Nanobody mutants against endoribonuclease YoeB from Oribacterium sinus

Target sequence: MYELKFTKQASKDYKKALQSNLKDIFEKILDELEQNPYQPPTEKLLGYPIPTFSKRVNIKHRIVYNVDNENNVVKILSMWSHYETI

Starting nanobody, numbered sequentially along the chain: EVQLQASGGGLVQPGGSLRLSCAASGIIDDKALLSWYRQAPGKQREVVATIARNGLPIYQDSVEGRFTISRDMAKNTVYLQMNSLKPEDTAVYFCNAYDPASGIVDYWGQGTQVTVSS

All structures and binding outcomes here are computed predictions, with no experiment behind them.

1. Under R53Y+Y59W, the interface with the target is predicted to become weaker. Both swaps put large aromatic side chains into CDR2. Neither the starting design nor this mutant settles into a reliable binding position, so contacts cannot explain the difference. The starting design remains the reference.

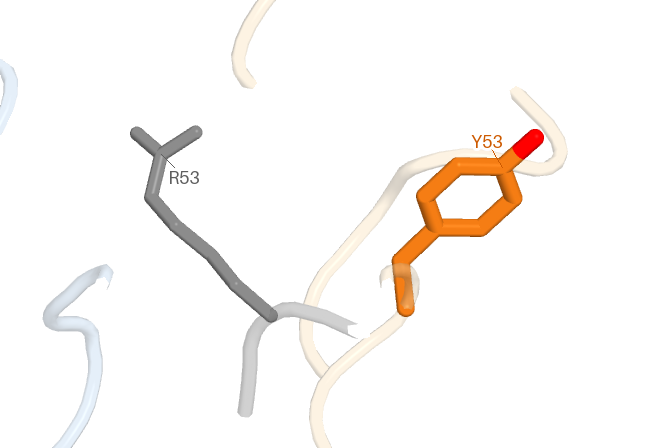
R53Y, with the old binder laid onto the new pose and no target residue near enough to draw; close-ups show old side chains in gray, new ones in orange and target residues in blue. Here and below, any dashes link polar atoms that lie close in one sampled model; some don't hold up in repeat predictions, and the text doesn't count them.

2. After K31R+P100A, the binder is expected to bind tighter, and the mutant becomes the reference. A defined complex now emerges. In CDR1, binder R31 forms a salt bridge with target D31, and in CDR3, A100 rests against target E27. Arginine's broad charged group suits an acidic helix face, and losing proline may let CDR3 adapt to it, but the two contributions cannot be separated.

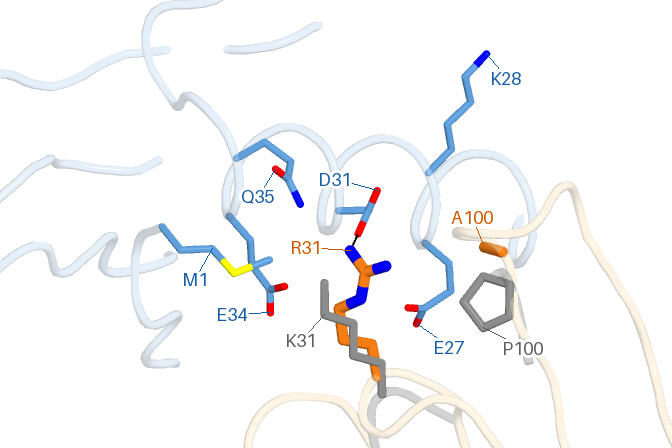
K31R+P100A beside target M1, E27, K28, D31, E34 and Q35.

3. For L56R, the predicted direction of binding is sharply downward. In the reference, this CDR2 leucine lies against target F6 and Y14, two aromatic rings from a strand and a helix. The mutant cannot be placed reliably on the target, probably because a long, charged side chain fits that nonpolar patch poorly. L56 stays.

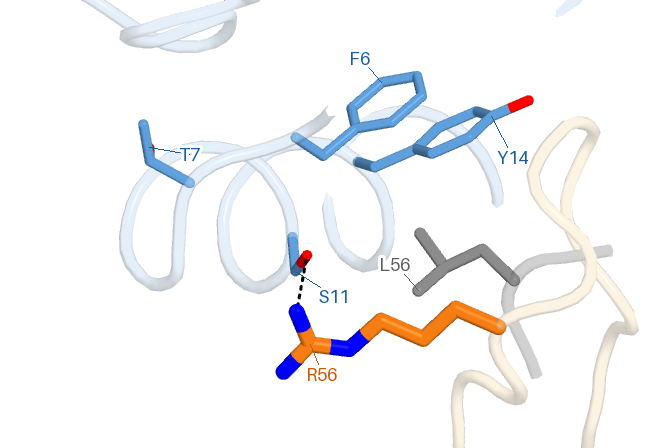
L56R beside target F6, T7, S11 and Y14.

4. D29S+I58L is computed to be favorable for binding, and both swaps carry forward. CDR1 position 29 makes no lasting contact with either side chain. In CDR2, L58 keeps the isoleucine's packing against target Y14 and K15 and adds target S11, while binder R31 gains a salt bridge to target E34. Leucine branches farther from the backbone and may fit this helix better, though removing a negative charge near R31 could also help.

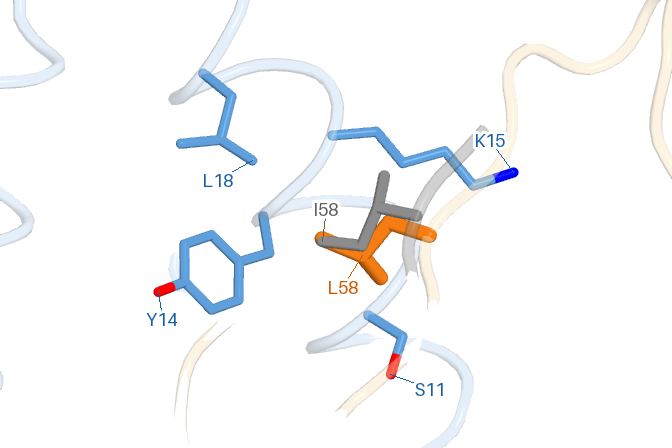
I58L beside target S11, Y14, K15 and L18.

5. Relative to the reference, N54G+S102G makes a better predicted binder, which takes its place. CDR2 residue N54 gives up a hydrogen bond to the backbone of target L4, and the glycine only grazes target L4 and E34. In exchange, neighboring binder R53 now packs against L4, suggesting that the smaller residue makes room for it. CDR3 position 102 has no steady contact before or after, though its glycine may contribute through loop shape.

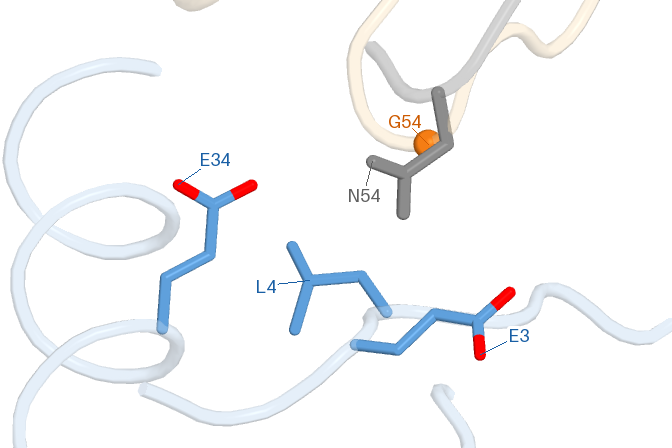
N54G beside target E3, L4 and E34.

6. R53M yields a binder expected to grip the target less firmly than the reference. The arginine does two jobs: it packs against target L4, L30 and D31, and it forms salt bridges with target E27, D31 and E34, plus a hydrogen bond to the E27 backbone. Methionine keeps the packing and adds packing and a backbone hydrogen bond with target Y14, but loses those polar links. Binder A100 also leaves target E27. Nonpolar contact apparently cannot replace charge pairing here, so R53 stays.

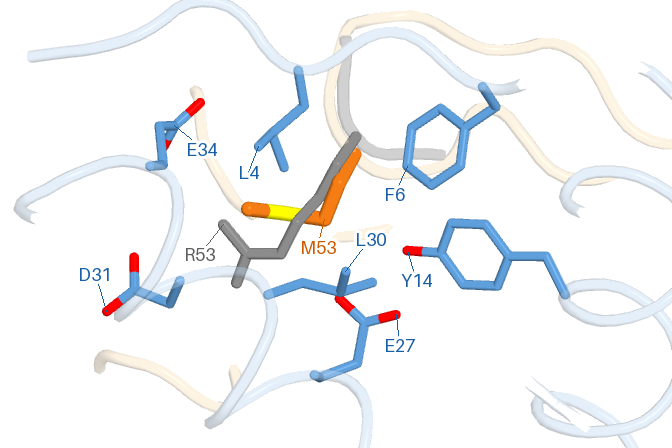
R53M beside target L4, F6, Y14, E27, L30, D31 and E34.

7. Under G54D, the modelled interface becomes weaker. Aspartate restores the hydrogen bond to the target L4 backbone that asparagine made, but puts a negative charge close to target E34. Binder R53 also loses its packing on L4. Repulsion and crowding plausibly outweigh the recovered bond, and the reference keeps G54.

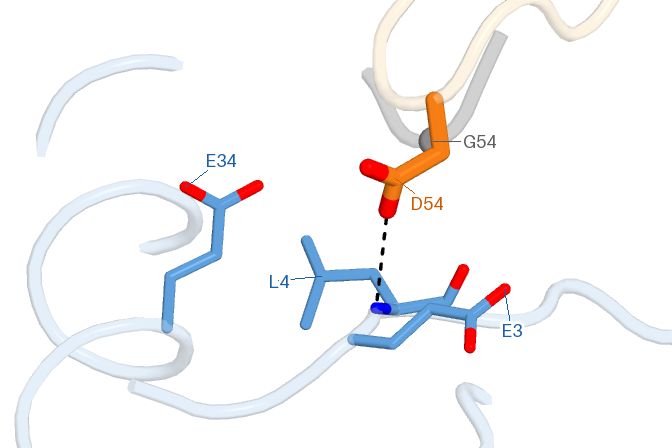
G54D beside target E3, L4 and E34.

8. After G103R, the binder is predicted to bind tighter, giving a new reference. The CDR3 glycine has no steady contact, and the arginine only brushes target K28. The gains appear nearby, where binder A100 and G102 both form backbone hydrogen bonds with K28. The benefit is probably indirect, with a less flexible residue helping the loop settle against the helix.

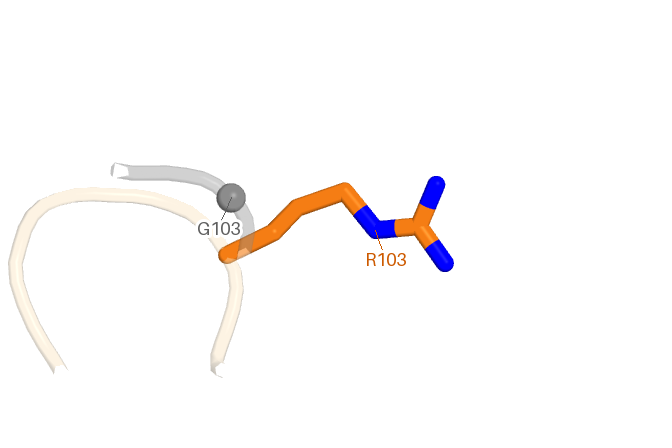
G103R, with no target residue close enough to draw.

9. For A52M+R53N, predicted binding moves steeply downward, and the mutant is dropped. It has no dependable bound arrangement. In the reference, binder A52 sits against target Y14, where methionine may be too bulky. Asparagine is shorter than R53 and neutral, so it cannot reproduce the salt bridges to target E27, D31 and E34. Either CDR2 swap could account for the loss.

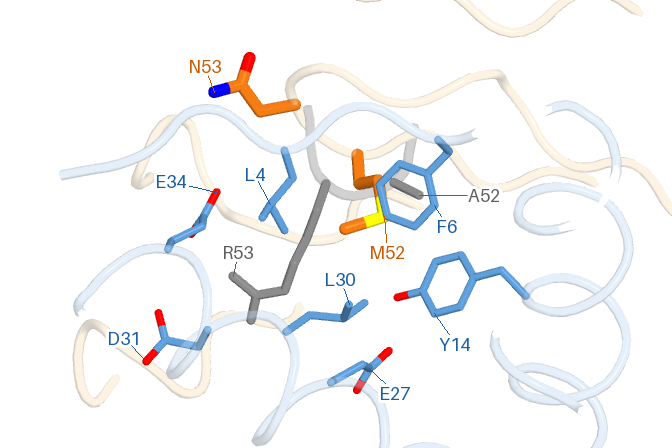
A52M+R53N beside target L4, F6, Y14, E27, L30, D31 and E34.

10. R53K+Y98D is modelled as strongly unfavorable for binding and is not kept. Again no reliable complex forms. Lysine retains the charge of binder R53 but has less reach and fewer hydrogen-bond donors. In CDR3, Y98 packs against target K23 and E27 and hydrogen-bonds to target D24, so aspartate removes a ring and brings negative charge toward two acids. The pairing leaves open whether lysine alone would be tolerated.

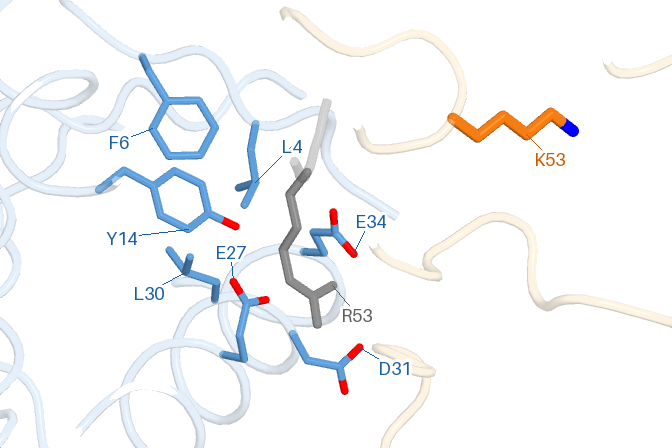
R53K, with the mutant laid onto the earlier design's pose, beside target L4, F6, Y14, E27, L30, D31 and E34.

11. Relative to the reference, P57L makes a better binder in the prediction, and it carries forward. Neither side chain at this CDR2 position steadily touches the target. However, the binder's framework gains contacts: R45 and V47 form backbone hydrogen bonds with target Q19, and V47 packs against target L18. Binder L56 loses its contact with target S11. Releasing the proline's constraint may let the nanobody sit differently and bring its framework closer.

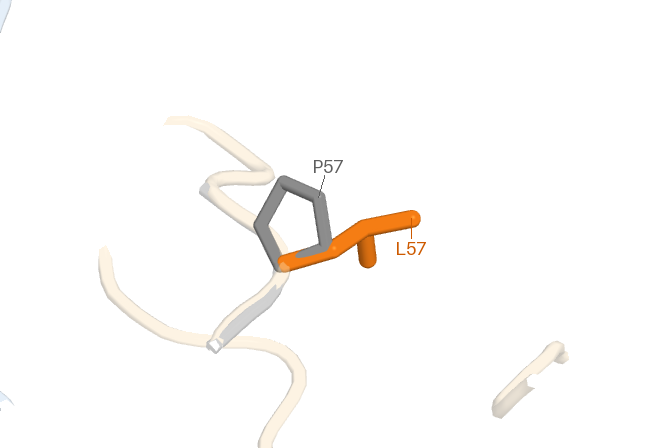
P57L, with no target residue near enough to show.

12. L34M yields a binder predicted to grip the target about as firmly as the reference. Neither leucine nor methionine at this CDR1 position makes a lasting target contact, consistent with little effect from exchanging similar nonpolar residues. The reference keeps L34.

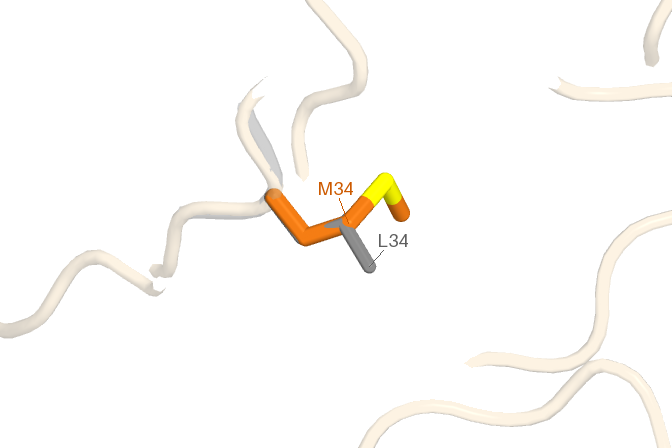
L34M, with no target residue within drawing range.

13. Under L33D+Y98H, the interface is expected to become much weaker. CDR1 residue L33 packs against target E27. Aspartate gains a hydrogen bond to target Y14 but sets like charges side by side at E27. Binder H98 retains the tyrosine's contacts with target K23, D24 and E27, while binder A100 loses its backbone hydrogen bond to target K28. Repulsion at position 33 is a plausible cause, although the smaller ring at 98 may share responsibility. Neither swap is kept.

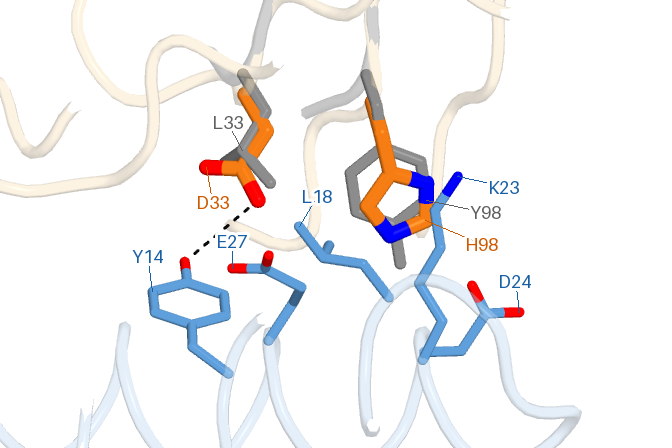
L33D+Y98H beside target Y14, L18, K23, D24 and E27.

14. After A52Y+G54V, the binder is predicted to bind far more loosely, so the reference stands. The mutant finds no well-defined position on the target. Both swaps enlarge small residues flanking binder R53, with A52 lying against target Y14 and G54 just reaching target L4. Crowding is a reasonable explanation, though it cannot be assigned to one swap.

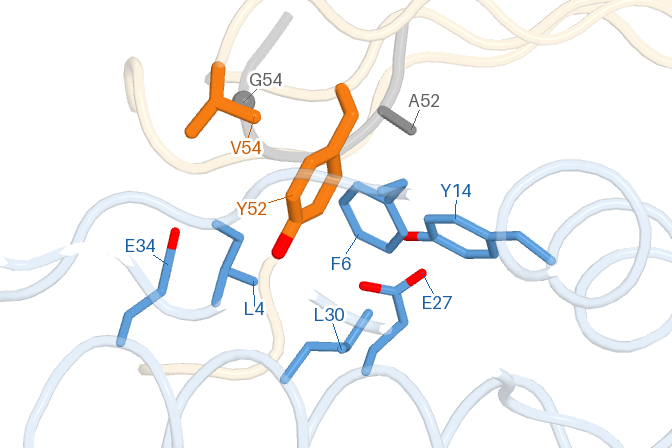
A52Y+G54V beside target L4, F6, Y14, E27, L30 and E34.

15. For D30S+D106N, predicted binding shows essentially no movement. The swaps remove negative charges from CDR1 and CDR3, but neither position holds a target contact before or after. Trimming charge away from the contact surface seems to offer little here, and the reference is unchanged.

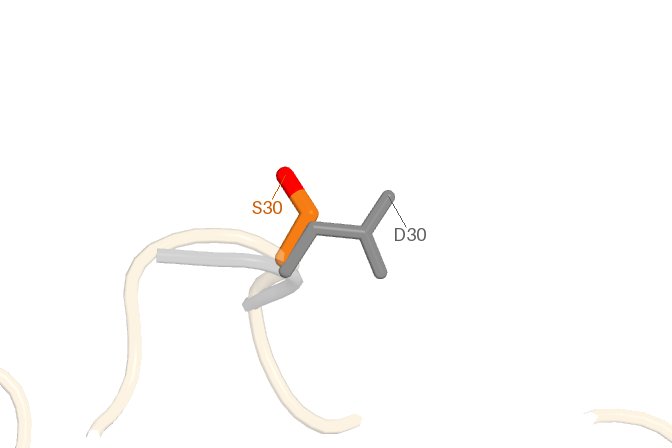
D30S, with no target residue close enough to appear.

16. Y59N+Y98F is computed to be strongly unfavorable for binding and is discarded. CDR2 position 59 keeps its backbone hydrogen bond with target K15. Binder F98 packs against target K23, D24 and E27, but without a hydroxyl it loses the hydrogen bond to D24. Three other contacts disappear: binder R45 with target Q19, binder R53 packing on target L4, and the salt bridge from binder E64 to target K15. These scattered losses suggest a shift in seating, to which either swap could contribute.

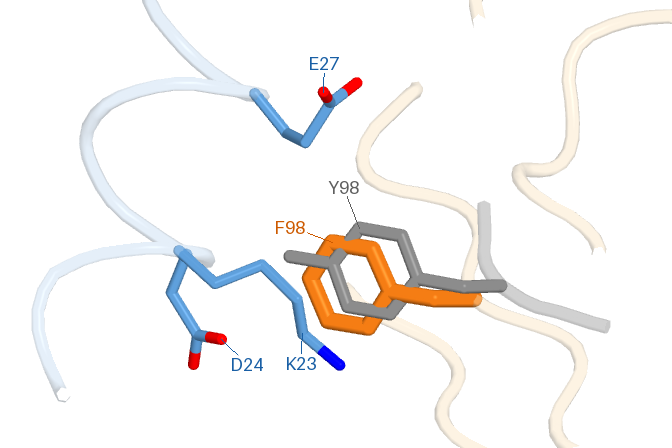
Y98F beside target K23, D24 and E27.

17. Relative to the reference, L58I+I104V makes a poorer predicted binder and is not adopted. Binder I58 again misses target S11, and in CDR3 the shorter V104 keeps target D24 but no longer reaches target K28. Binder R45 and V47 lose their links to target Q19, and V47 leaves target L18. New contacts from binder R53, L56 and Y98 to target Y14, S11 and D24, respectively, apparently do not compensate. The result fits a preference for leucine at 58 without isolating it.

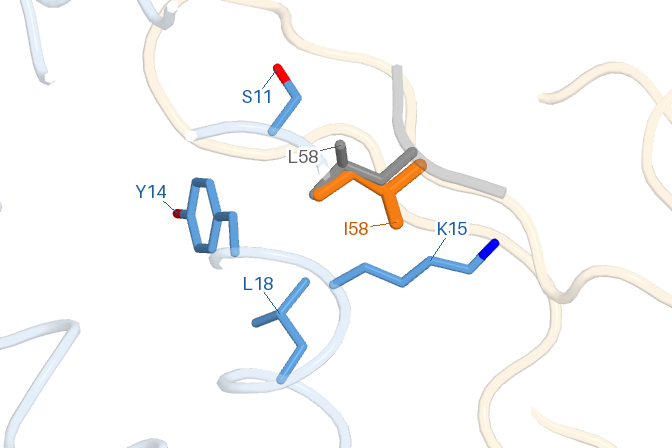
L58I beside target S11, Y14, K15 and L18.

18. Y98W+A101R yields a binder modelled to grip the target less firmly, so the reference stays. Binder W98 keeps the tyrosine's contacts and adds packing on target D24. Binder R101 forms a salt bridge with target D31, which alanine only skims. Yet binder A100 loses its packing on target E27, and both A100 and G102 lose their backbone hydrogen bonds with target K28. The added bulk may displace CDR3, costing more than the new contacts provide.

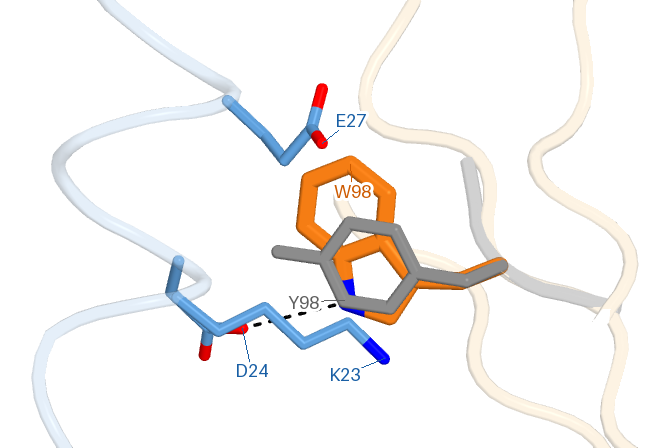
Y98W beside target K23, D24 and E27.

The best design overall is mutant 11, carrying D29S+K31R+N54G+P57L+I58L+P100A+S102G+G103R. It is predicted to bind far better than the start, with a confidently modelled interface.

Final sequence: EVQLQASGGGLVQPGGSLRLSCAASGIISDRALLSWYRQAPGKQREVVATIARGGLLLYQDSVEGRFTISRDMAKNTVYLQMNSLKPEDTAVYFCNAYDAAGRIVDYWGQGTQVTVSS

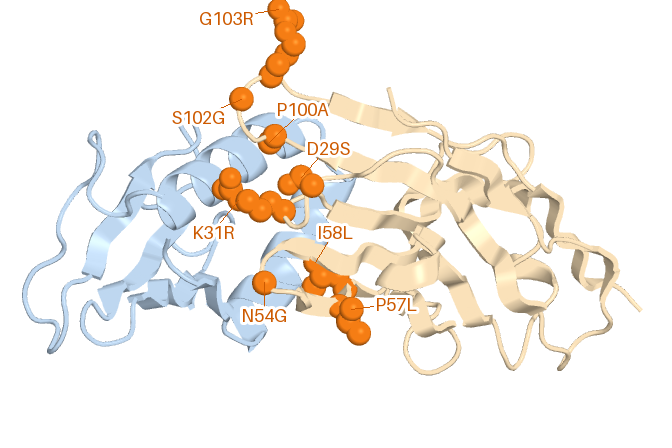
The whole final complex, with the target in pale blue, the binder in pale orange and side chains that differ from the start as orange spheres.

Against this target, the predictions favor arginines at binder 31 and 53, facing the acidic helix: both pair with target D31 and E34, and R53 also reaches E27. They favor small neighbors for R53, namely A52 and G54, and nonpolar L56 and L58 over the patch formed by target F6, S11, Y14 and K15. Binder L33 supplies uncharged packing on target E27.

In CDR3, the favored arrangement has Y98 packing on target K23 and E27 and hydrogen-bonding to D24, with I104 spanning target D24 and K28. Binder A100 and G102 hold K28 through backbone hydrogen bonds. Every replacement of Y98 fares worse, though each comes with a second swap. The binder's framework completes the interface, with Y37 at target K23, R45 and V47 at target Q19, and acidic D61 and E64 pairing with target K15. Binder L57 and R103 appear to help indirectly, by positioning other residues.

The predictions argue against acidic side chains near target E27 or E34, arginine on the aromatic patch, bulk on either side of binder R53, and new side-chain contacts that come at the cost of CDR3's backbone hydrogen bonds.